Side-chain requirements for a nanobody against a STAS domain

The target is a STAS domain-containing protein from Ignavibacteria, and the sequence used here may represent a single domain of it: MSEDFTIISELNNNILVLKTNGYINNTGGEKIAQEFSKHQDSVKKVVIDLEKSNVVNSIGISYLLEIVESLNESGGKLFFTNLDPTIEKTFQIMGIFQFAEKTDSIDSVVG

The site is a largely helical surface that combines hydrophobic, polar and acidic side chains. The binder is a nanobody (VHH), numbered sequentially along its chain, and its starting sequence is: DVQLVESGGGLVQPGGSLRLSCAASESDDDLLIVAWYRQGPGEQRELVAVIFRSGTKLYADSVKGRFTISRDNAKNMVYLLMSNLRPEDTAVYYCNRLALGPWGQGTQVTVSS

Predicted starting complex, target first:
């Protein structure tokens, strides 16, 4: 398979949980954005579970930041959980956590 | 390893305006995603604004409504127009491809009465 990115989406108490698997590049980022777009009018909180996504590039991250902007315009918030330490440091350096939150678990957001 | 070069900083009174410029050495893919960062004395660099290939823009809450990021593809330039400047905006300003490229020297903005 030349492309191995997969995504599992779940709605929990009107919170969208996206569990990604694979490289968050142009293709992965686009698939995340497509999945978000199916729900963006009905949810204000989105959790992206990165347990199985340990590599990102700038184009993939740009899709995540556009989701952040969309949520912020609607009064919502993007959360990340299960970040690989390298990804977490990269997001910190890029300034992503100025606009989105880390969370310890999906349950911390879903409640 | 393409470095972006910042310019346009200076000393300005509170309420004033400045336009910062970010130049790339090559015209093609260098300006697809560009962010402005700033670093005040003794502080970490923080993201100020981003412009994406799509034209979508993202701003830190502290600068929304006062700063405008823009791109001129013909000149291969990205700009940060800063209006209603406050002393808290005093920092060295840098442009970068989301902190993934080499940092330039930055350009100093000082807002003081």
């Amino acid at each position: 398979m030349s492309e191995d990115f997969t995504i599992i989406s779940e709605l929990n108490n009107n919170i969208l949980v996206l569990k990604t698997n694979g490289y968050i590049n142009n293709t992965g980022g686009e698939k995340i954005a497509q999945e978000f777009s199916k729900h963006q009018d009905s949810v204000k909180k989105v959790v992206i579970d990165l347990e199985k996504s340990n590599v990102v590039n700038s184009i993939g991250i740009s899709y995540l930041l556009e989701i952040v902007e969309s949520l912020n315009e609607s009064g919502g918030k993007l959360f990340f959980t299960n970040l690989d330490p390298t990804i977490e440091k990269t997001f910190q350096i890029m300034g992503i956590f100025q606009f989105a939150e880390k969370t310890d678990s999906i349950d911390s957001v879903v409640g | 390893d393409v470095q972006l070069v910042e310019s346009g900083g200076g000393l300005v009174q509170p309420g004033g305006s400045l336009r910062l410029s970010c130049a790339a050495s090559e015209s093609d893919d260098d300006l697809l995603i560009v962010a402005w960062y700033r670093q005040g004395p003794g502080e970490q660099r923080e993201l100020v604004a981003v412009i994406f290939r799509s034209g979508t823009k993202l701003y830190a809450d502290s600068v929304k409504g006062r700063f405008t990021i823009s791109r001129d593809n013909a000149k291969n330039m990205v700009y940060l127009l800063m209006s209603n400047l406050r002393p808290e905006d005093t920092a060295v300003y840098y442009c970068n491809r989301l902190a993934l490229g080499p940092w330039g020297q930055g350009t100093q903005v000082t807002v003081s009465s």

In the starting complex, CDR1 and CDR2 lie against the target's Ser62, Leu65, Glu66, Glu69 and Phe99, while CDR3 and the framework meet its Ser58, Ile93 to Gly95, Gln98 and Phe99. All structures and binding outcomes described here are predicted by computation, and none is measured. Each design is made from, and compared with, the best one so far, called the parent.

The first substitution is Ala99→Arg in CDR3, where the alanine rests against the target's Ile93 and Met94. For this variant, predicted binding deteriorates sharply. No reliable model of the complex emerges, so its contacts are unknown, but a long, charged side chain is plausibly a poor fit against these hydrophobic residues.

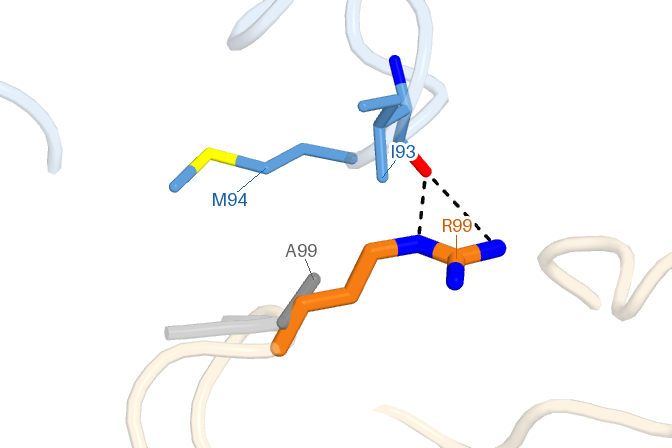
Ala99→Arg beside the target's Ile93 and Met94, with the old side chain in gray, the new one in orange and target residues in blue. Dashes in these pictures mark polar contacts in a single prediction; the text follows the consensus of the predictions, so the two can differ.

Thr56→Ala shortens a CDR2 residue that lies against the target's Glu66. Carrying it, the nanobody is predicted to be a stronger binder than the parent. The alanine makes no lasting contact with the target, so the gain may come from removing a branched side chain that sits awkwardly beside the glutamate. This design becomes the parent.

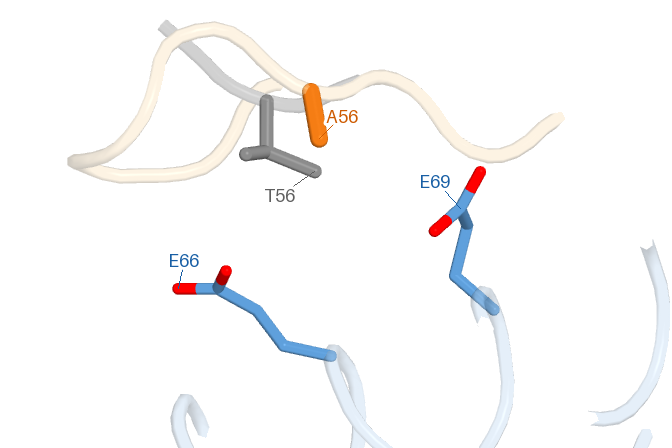
Thr56→Ala with the target's Glu66 and Glu69.

The next design pairs Lys57→Thr in CDR2 with Ala99→Gly in CDR3. The lysine only grazes the target's Glu69, whereas the alanine sits against its Ile93 and Met94. For predicted binding, the pair is harmful. Threonine still grazes Glu69, glycine keeps only a faint contact with Ile93, and the binder's Ser54 loses its hydrogen bond to the target's Glu66. Losing the alanine's methyl group could loosen the packing, although either substitution may be responsible.

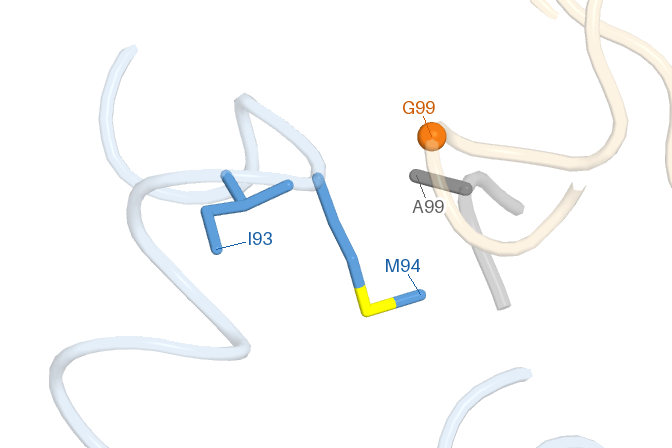
Ala99→Gly with the target's Ile93 and Met94.

Leu32→Ala trims a CDR1 residue that has no persistent contact with the target. It seems from the prediction that this variant binds about as strongly as the parent. The alanine also stays clear of the target, suggesting that the leucine contributes little, and the parent is retained.

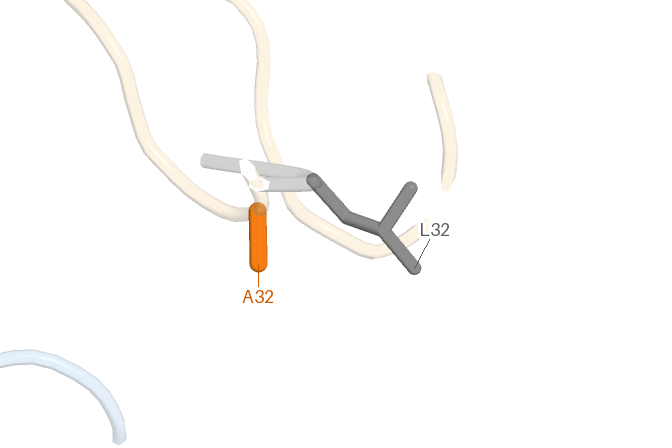
Leu32→Ala, with no target residue near enough to be drawn.

Arg53→Gln and Leu58→Ile are introduced together in CDR2. The arginine brushes the target's Asn26 and Ile59, and the leucine packs against its Glu69 and Phe99. What this variant does to predicted binding is reduce it greatly. Glutamine has no stable contact, isoleucine keeps the leucine's partners and adds the target's Leu65, and the binder's Leu32 now meets the target's Ile59. These contacts do not account for so large a loss, which cannot be assigned to either substitution alone.

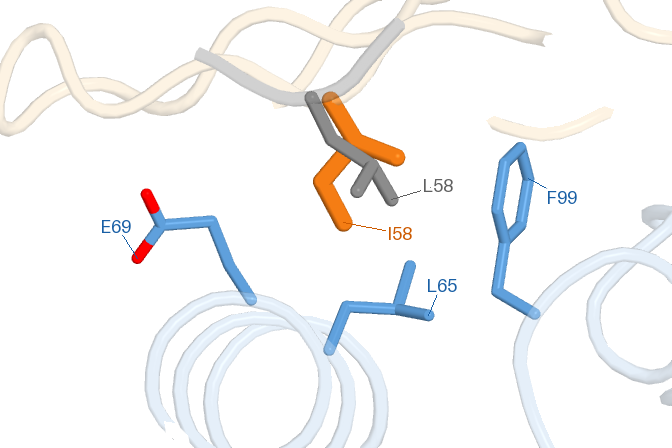
Leu58→Ile with the target's Leu65, Glu69 and Phe99.

Ala99→Tyr places an aromatic ring where the binder's alanine meets the target's Ile93 and Met94. For this variant, binding is expected to weaken. Tyrosine touches the same residues, but the neighbouring Leu100 of the binder loses its contact with Met94. Together with the arginine result, this suggests that a bulky residue here crowds the interface.

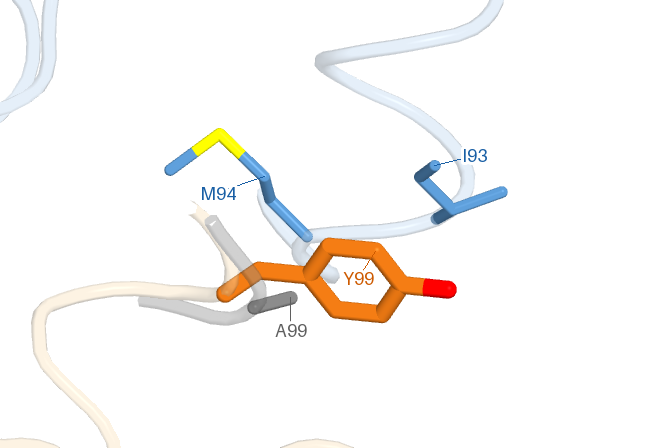
Ala99→Tyr with the target's Ile93 and Met94.

Ile33→Val removes one carbon from a CDR1 side chain that rests on the target's Ser62. Carrying it, the nanobody is modelled as no different a binder from the parent. Valine preserves the contact with Ser62, so the extra carbon appears dispensable. The parent stays as it is.

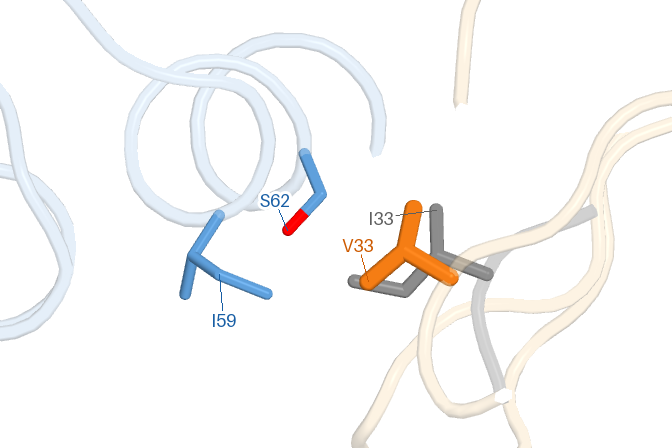
Ile33→Val with the target's Ile59 and Ser62.

Ser54→Asp replaces the CDR2 serine that hydrogen-bonds to the target's Glu66. For predicted binding, the substitution is detrimental. The aspartate brings its negative charge close to that of Glu66, probably exchanging a favorable bond for repulsion.

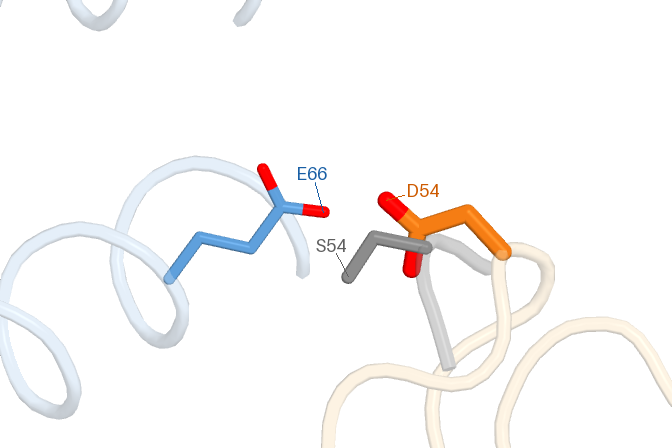
Ser54→Asp with the target's Glu66.

Leu100→Tyr enlarges a CDR3 residue that lies against the target's Ser58 and Met94. The variant seems, in the model, to bind about as well as the parent. Tyrosine keeps the contact with Ser58 but not with Met94, which suggests some latitude in how this position is filled. The substitution is not carried forward.

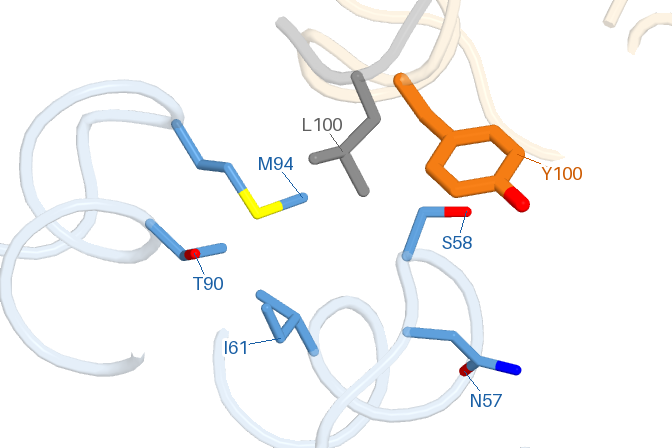
Leu100→Tyr with the target's Asn57, Ser58, Ile61, Thr90 and Met94.

Another design combines Asp30→Ala in CDR1 with Leu58→Ile in CDR2. The aspartate makes no regular contact with the target, while the leucine lies against its Glu69 and Phe99. The predicted effect, relative to the parent, is a large reduction in binding. Alanine remains out of contact and isoleucine keeps the same partners, so the contacts offer no explanation. Both designs containing Leu58→Ile fare much worse, hinting that branching next to the backbone is unsuitable here, though this substitution is never tested alone.

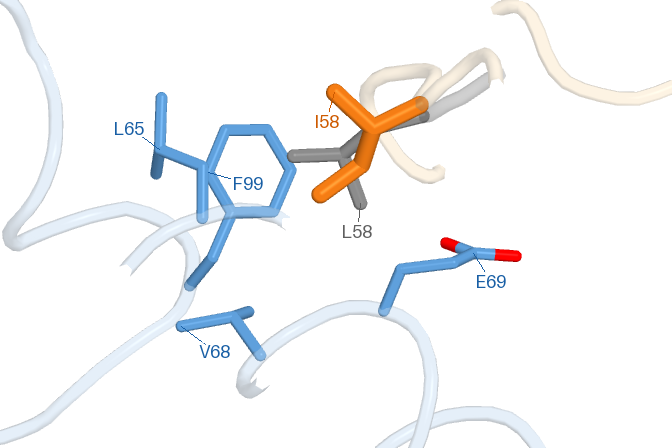
Leu58→Ile with the target's Leu65, Val68, Glu69 and Phe99.

Arg53→Pro replaces the CDR2 arginine that lightly touches the target's Asn26 and Ile59. For this variant, computed binding declines. Proline, like glutamine before it, fails to engage the target. The arginine's reach may therefore matter more than its faint contacts imply, and proline could also constrain the loop.

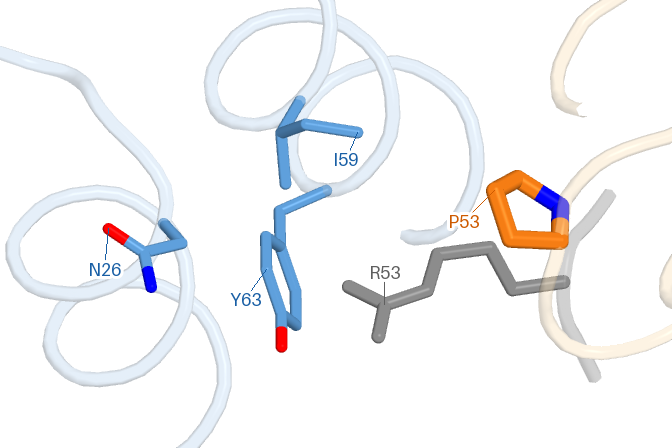
Arg53→Pro with the target's Asn26, Ile59 and Tyr63.

Tyr59→Leu alters a CDR2 residue in marginal contact with the target's Phe99. With this substitution, the nanobody is expected to be a weaker binder than the parent. Leucine is just as marginal against Phe99, but the hydrogen bond from the binder's Ser54 to the target's Glu66 disappears. The effect may be indirect, with the tyrosine helping to position CDR2.

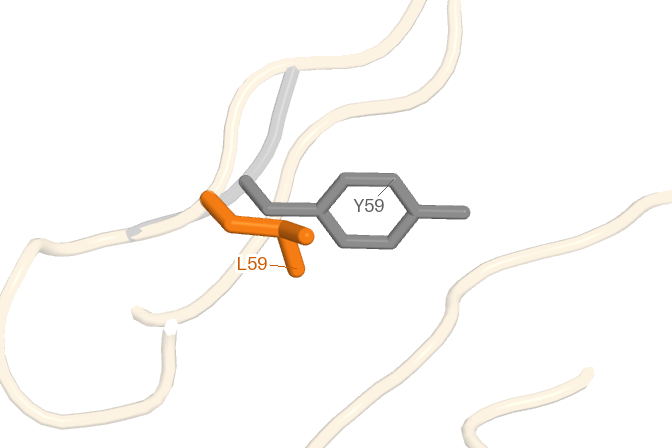
Tyr59→Leu, with no target residue within drawing distance.

Asp30→Ile is next combined with Leu58→Ser. The binder's aspartate lies clear of the target, and its leucine is seated against the target's Glu69 and Phe99. For predicted binding, the combination is severely harmful, and the nanobody cannot be placed on the target with confidence. A small polar serine would plausibly leave Phe99 without a hydrophobic partner, although the change in CDR1 may also contribute.

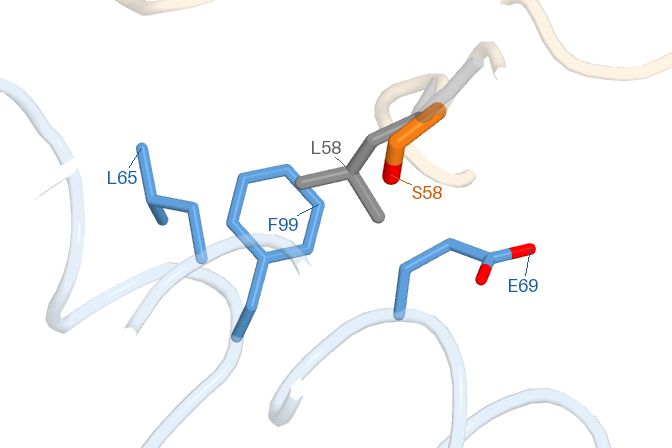
Leu58→Ser, with the variant laid onto the earlier design's pose beside the target's Leu65, Glu69 and Phe99.

Ser54→Lys puts a positive charge in place of the binder's serine that hydrogen-bonds to the target's Glu66. It seems from the model that this variant binds less strongly than the parent. Despite its complementary charge, the lysine forms no lasting contact with the target. Since aspartate also fares worse, the position probably needs a short, neutral hydrogen-bond donor.

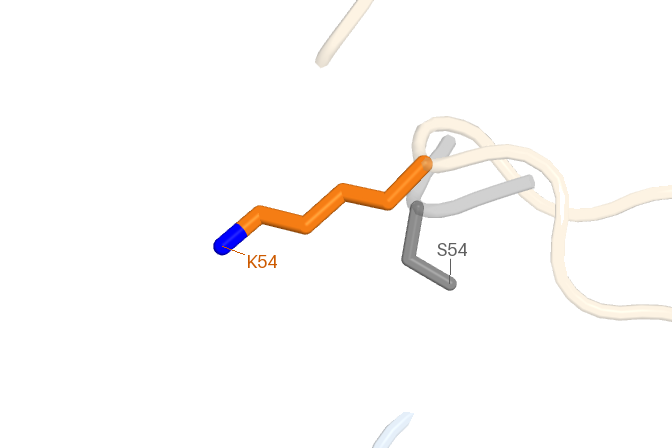
Ser54→Lys, with the old binder laid onto the new pose and no target residue close enough to be drawn.

Ala56→Lys lengthens a CDR2 residue that, as alanine, has no stable contact with the target. What this variant does to predicted binding is improve it. The lysine reaches the target's Glu66, Glu69 and Ser70, though it touches them only lightly. A flexible, positive side chain likely benefits from the nearby acidic residues even without tight packing. This design becomes the parent.

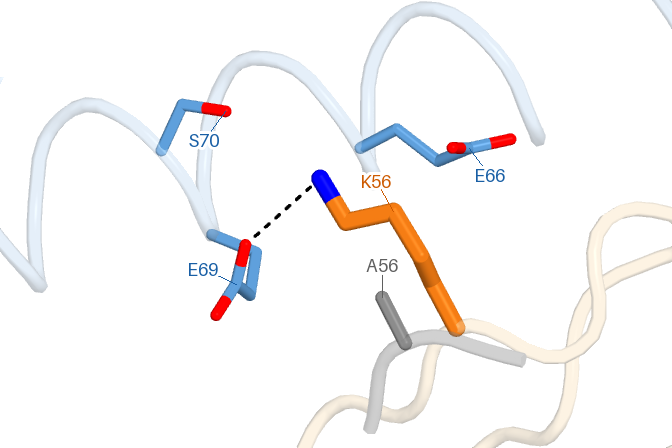
Ala56→Lys with the target's Glu66, Glu69 and Ser70.

Ile33→Val in CDR1 is then paired with Phe52→Leu in CDR2. In the current parent, the isoleucine contacts the target's Ile59 and Ser62, and the phenylalanine covers its Ser62, Leu65 and Glu66. For this variant, predicted binding improves. Valine keeps Ser62, and leucine keeps Leu65 and Glu66. Nearby, the binder's Arg53 gains a hydrogen bond to the target's Tyr63, the backbone of its Ser54 bonds to Glu66, and its Lys56 settles against Glu69. The smaller side chains may let CDR2 sit closer to the helix. Ile33→Val alone was neutral in an earlier parent, which points toward Phe52→Leu, but the two may act together. Both are carried forward.

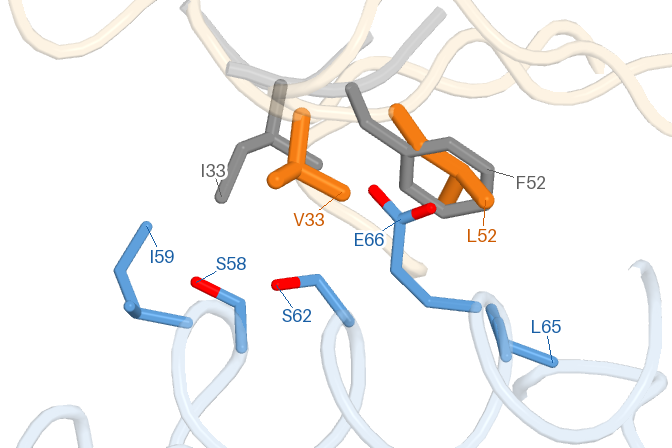
Phe52→Leu and Ile33→Val with the target's Ser58, Ile59, Ser62, Leu65 and Glu66.

Leu58→Lys introduces a charge where the binder's leucine now packs against the target's Leu65, Glu69 and Phe99. Carrying it, the nanobody is predicted to be a far weaker binder than the parent. The new lysine forms a salt bridge with Glu69 and still touches Phe99, but the Leu65 contact is lost, as is the salt bridge between the binder's Lys56 and Glu69. It apparently gives up hydrophobic packing merely to take over an existing charge pair.

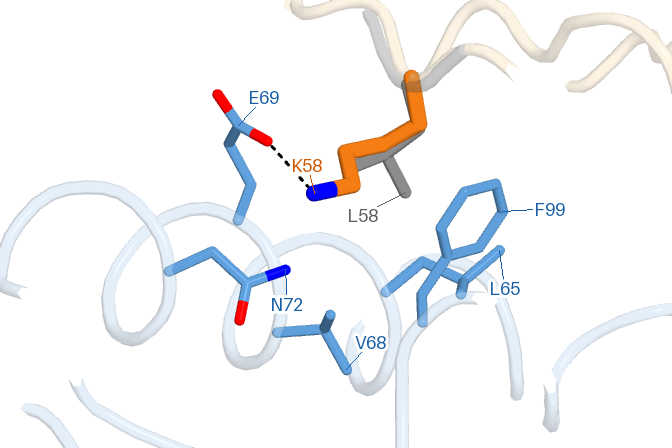
Leu58→Lys with the target's Leu65, Val68, Glu69, Asn72 and Phe99.

The best design overall therefore carries Ile33→Val, Phe52→Leu and Thr56→Lys, the last reached by way of alanine. Its interface is modelled with confidence, and it is predicted to bind far better than the starting nanobody. Its sequence is: DVQLVESGGGLVQPGGSLRLSCAASESDDDLLVVAWYRQGPGEQRELVAVILRSGKKLYADSVKGRFTISRDNAKNMVYLLMSNLRPEDTAVYYCNRLALGPWGQGTQVTVSS

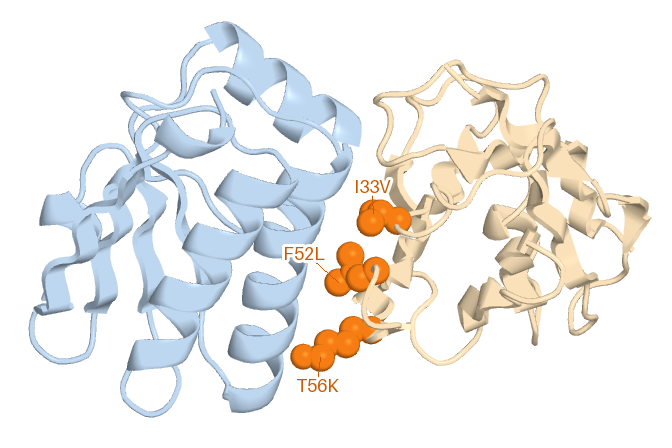
The whole final complex, with the target in pale blue, the binder in pale orange and side chains that differ from the start as orange spheres.

For this target, the predictions favor close-fitting hydrophobic side chains bordered by well-placed polar ones. The binder's Leu52 and Leu58 cover the target's Leu65, with Leu58 extending to Phe99, and valine suffices at binder position 33 against the target's Ser62. In CDR3, Leu98 meets the target's Ser58, Ile61 and Leu65, a small Ala99 fits against its Ile93, and position 100 accepts leucine or tyrosine. The framework residues Tyr37 and Leu47, never varied here, pack and hydrogen-bond at the target's Met94 and Gln98, respectively. On the polar side, the models favor the binder's Arg53 for the target's Tyr63, Ser54 for Glu66 and Lys56 for Glu69, with the binder's Tyr59 retained as a possible support for the loop.

The predictions argue against bulk at binder position 99, either charge at 54 and proline at 53. They also argue against replacing Leu58, since every design that does so fares much worse, although only lysine is tested alone. Positive charge is thus favored where it can reach the target's glutamates without displacing a hydrogen bond or a hydrophobic contact.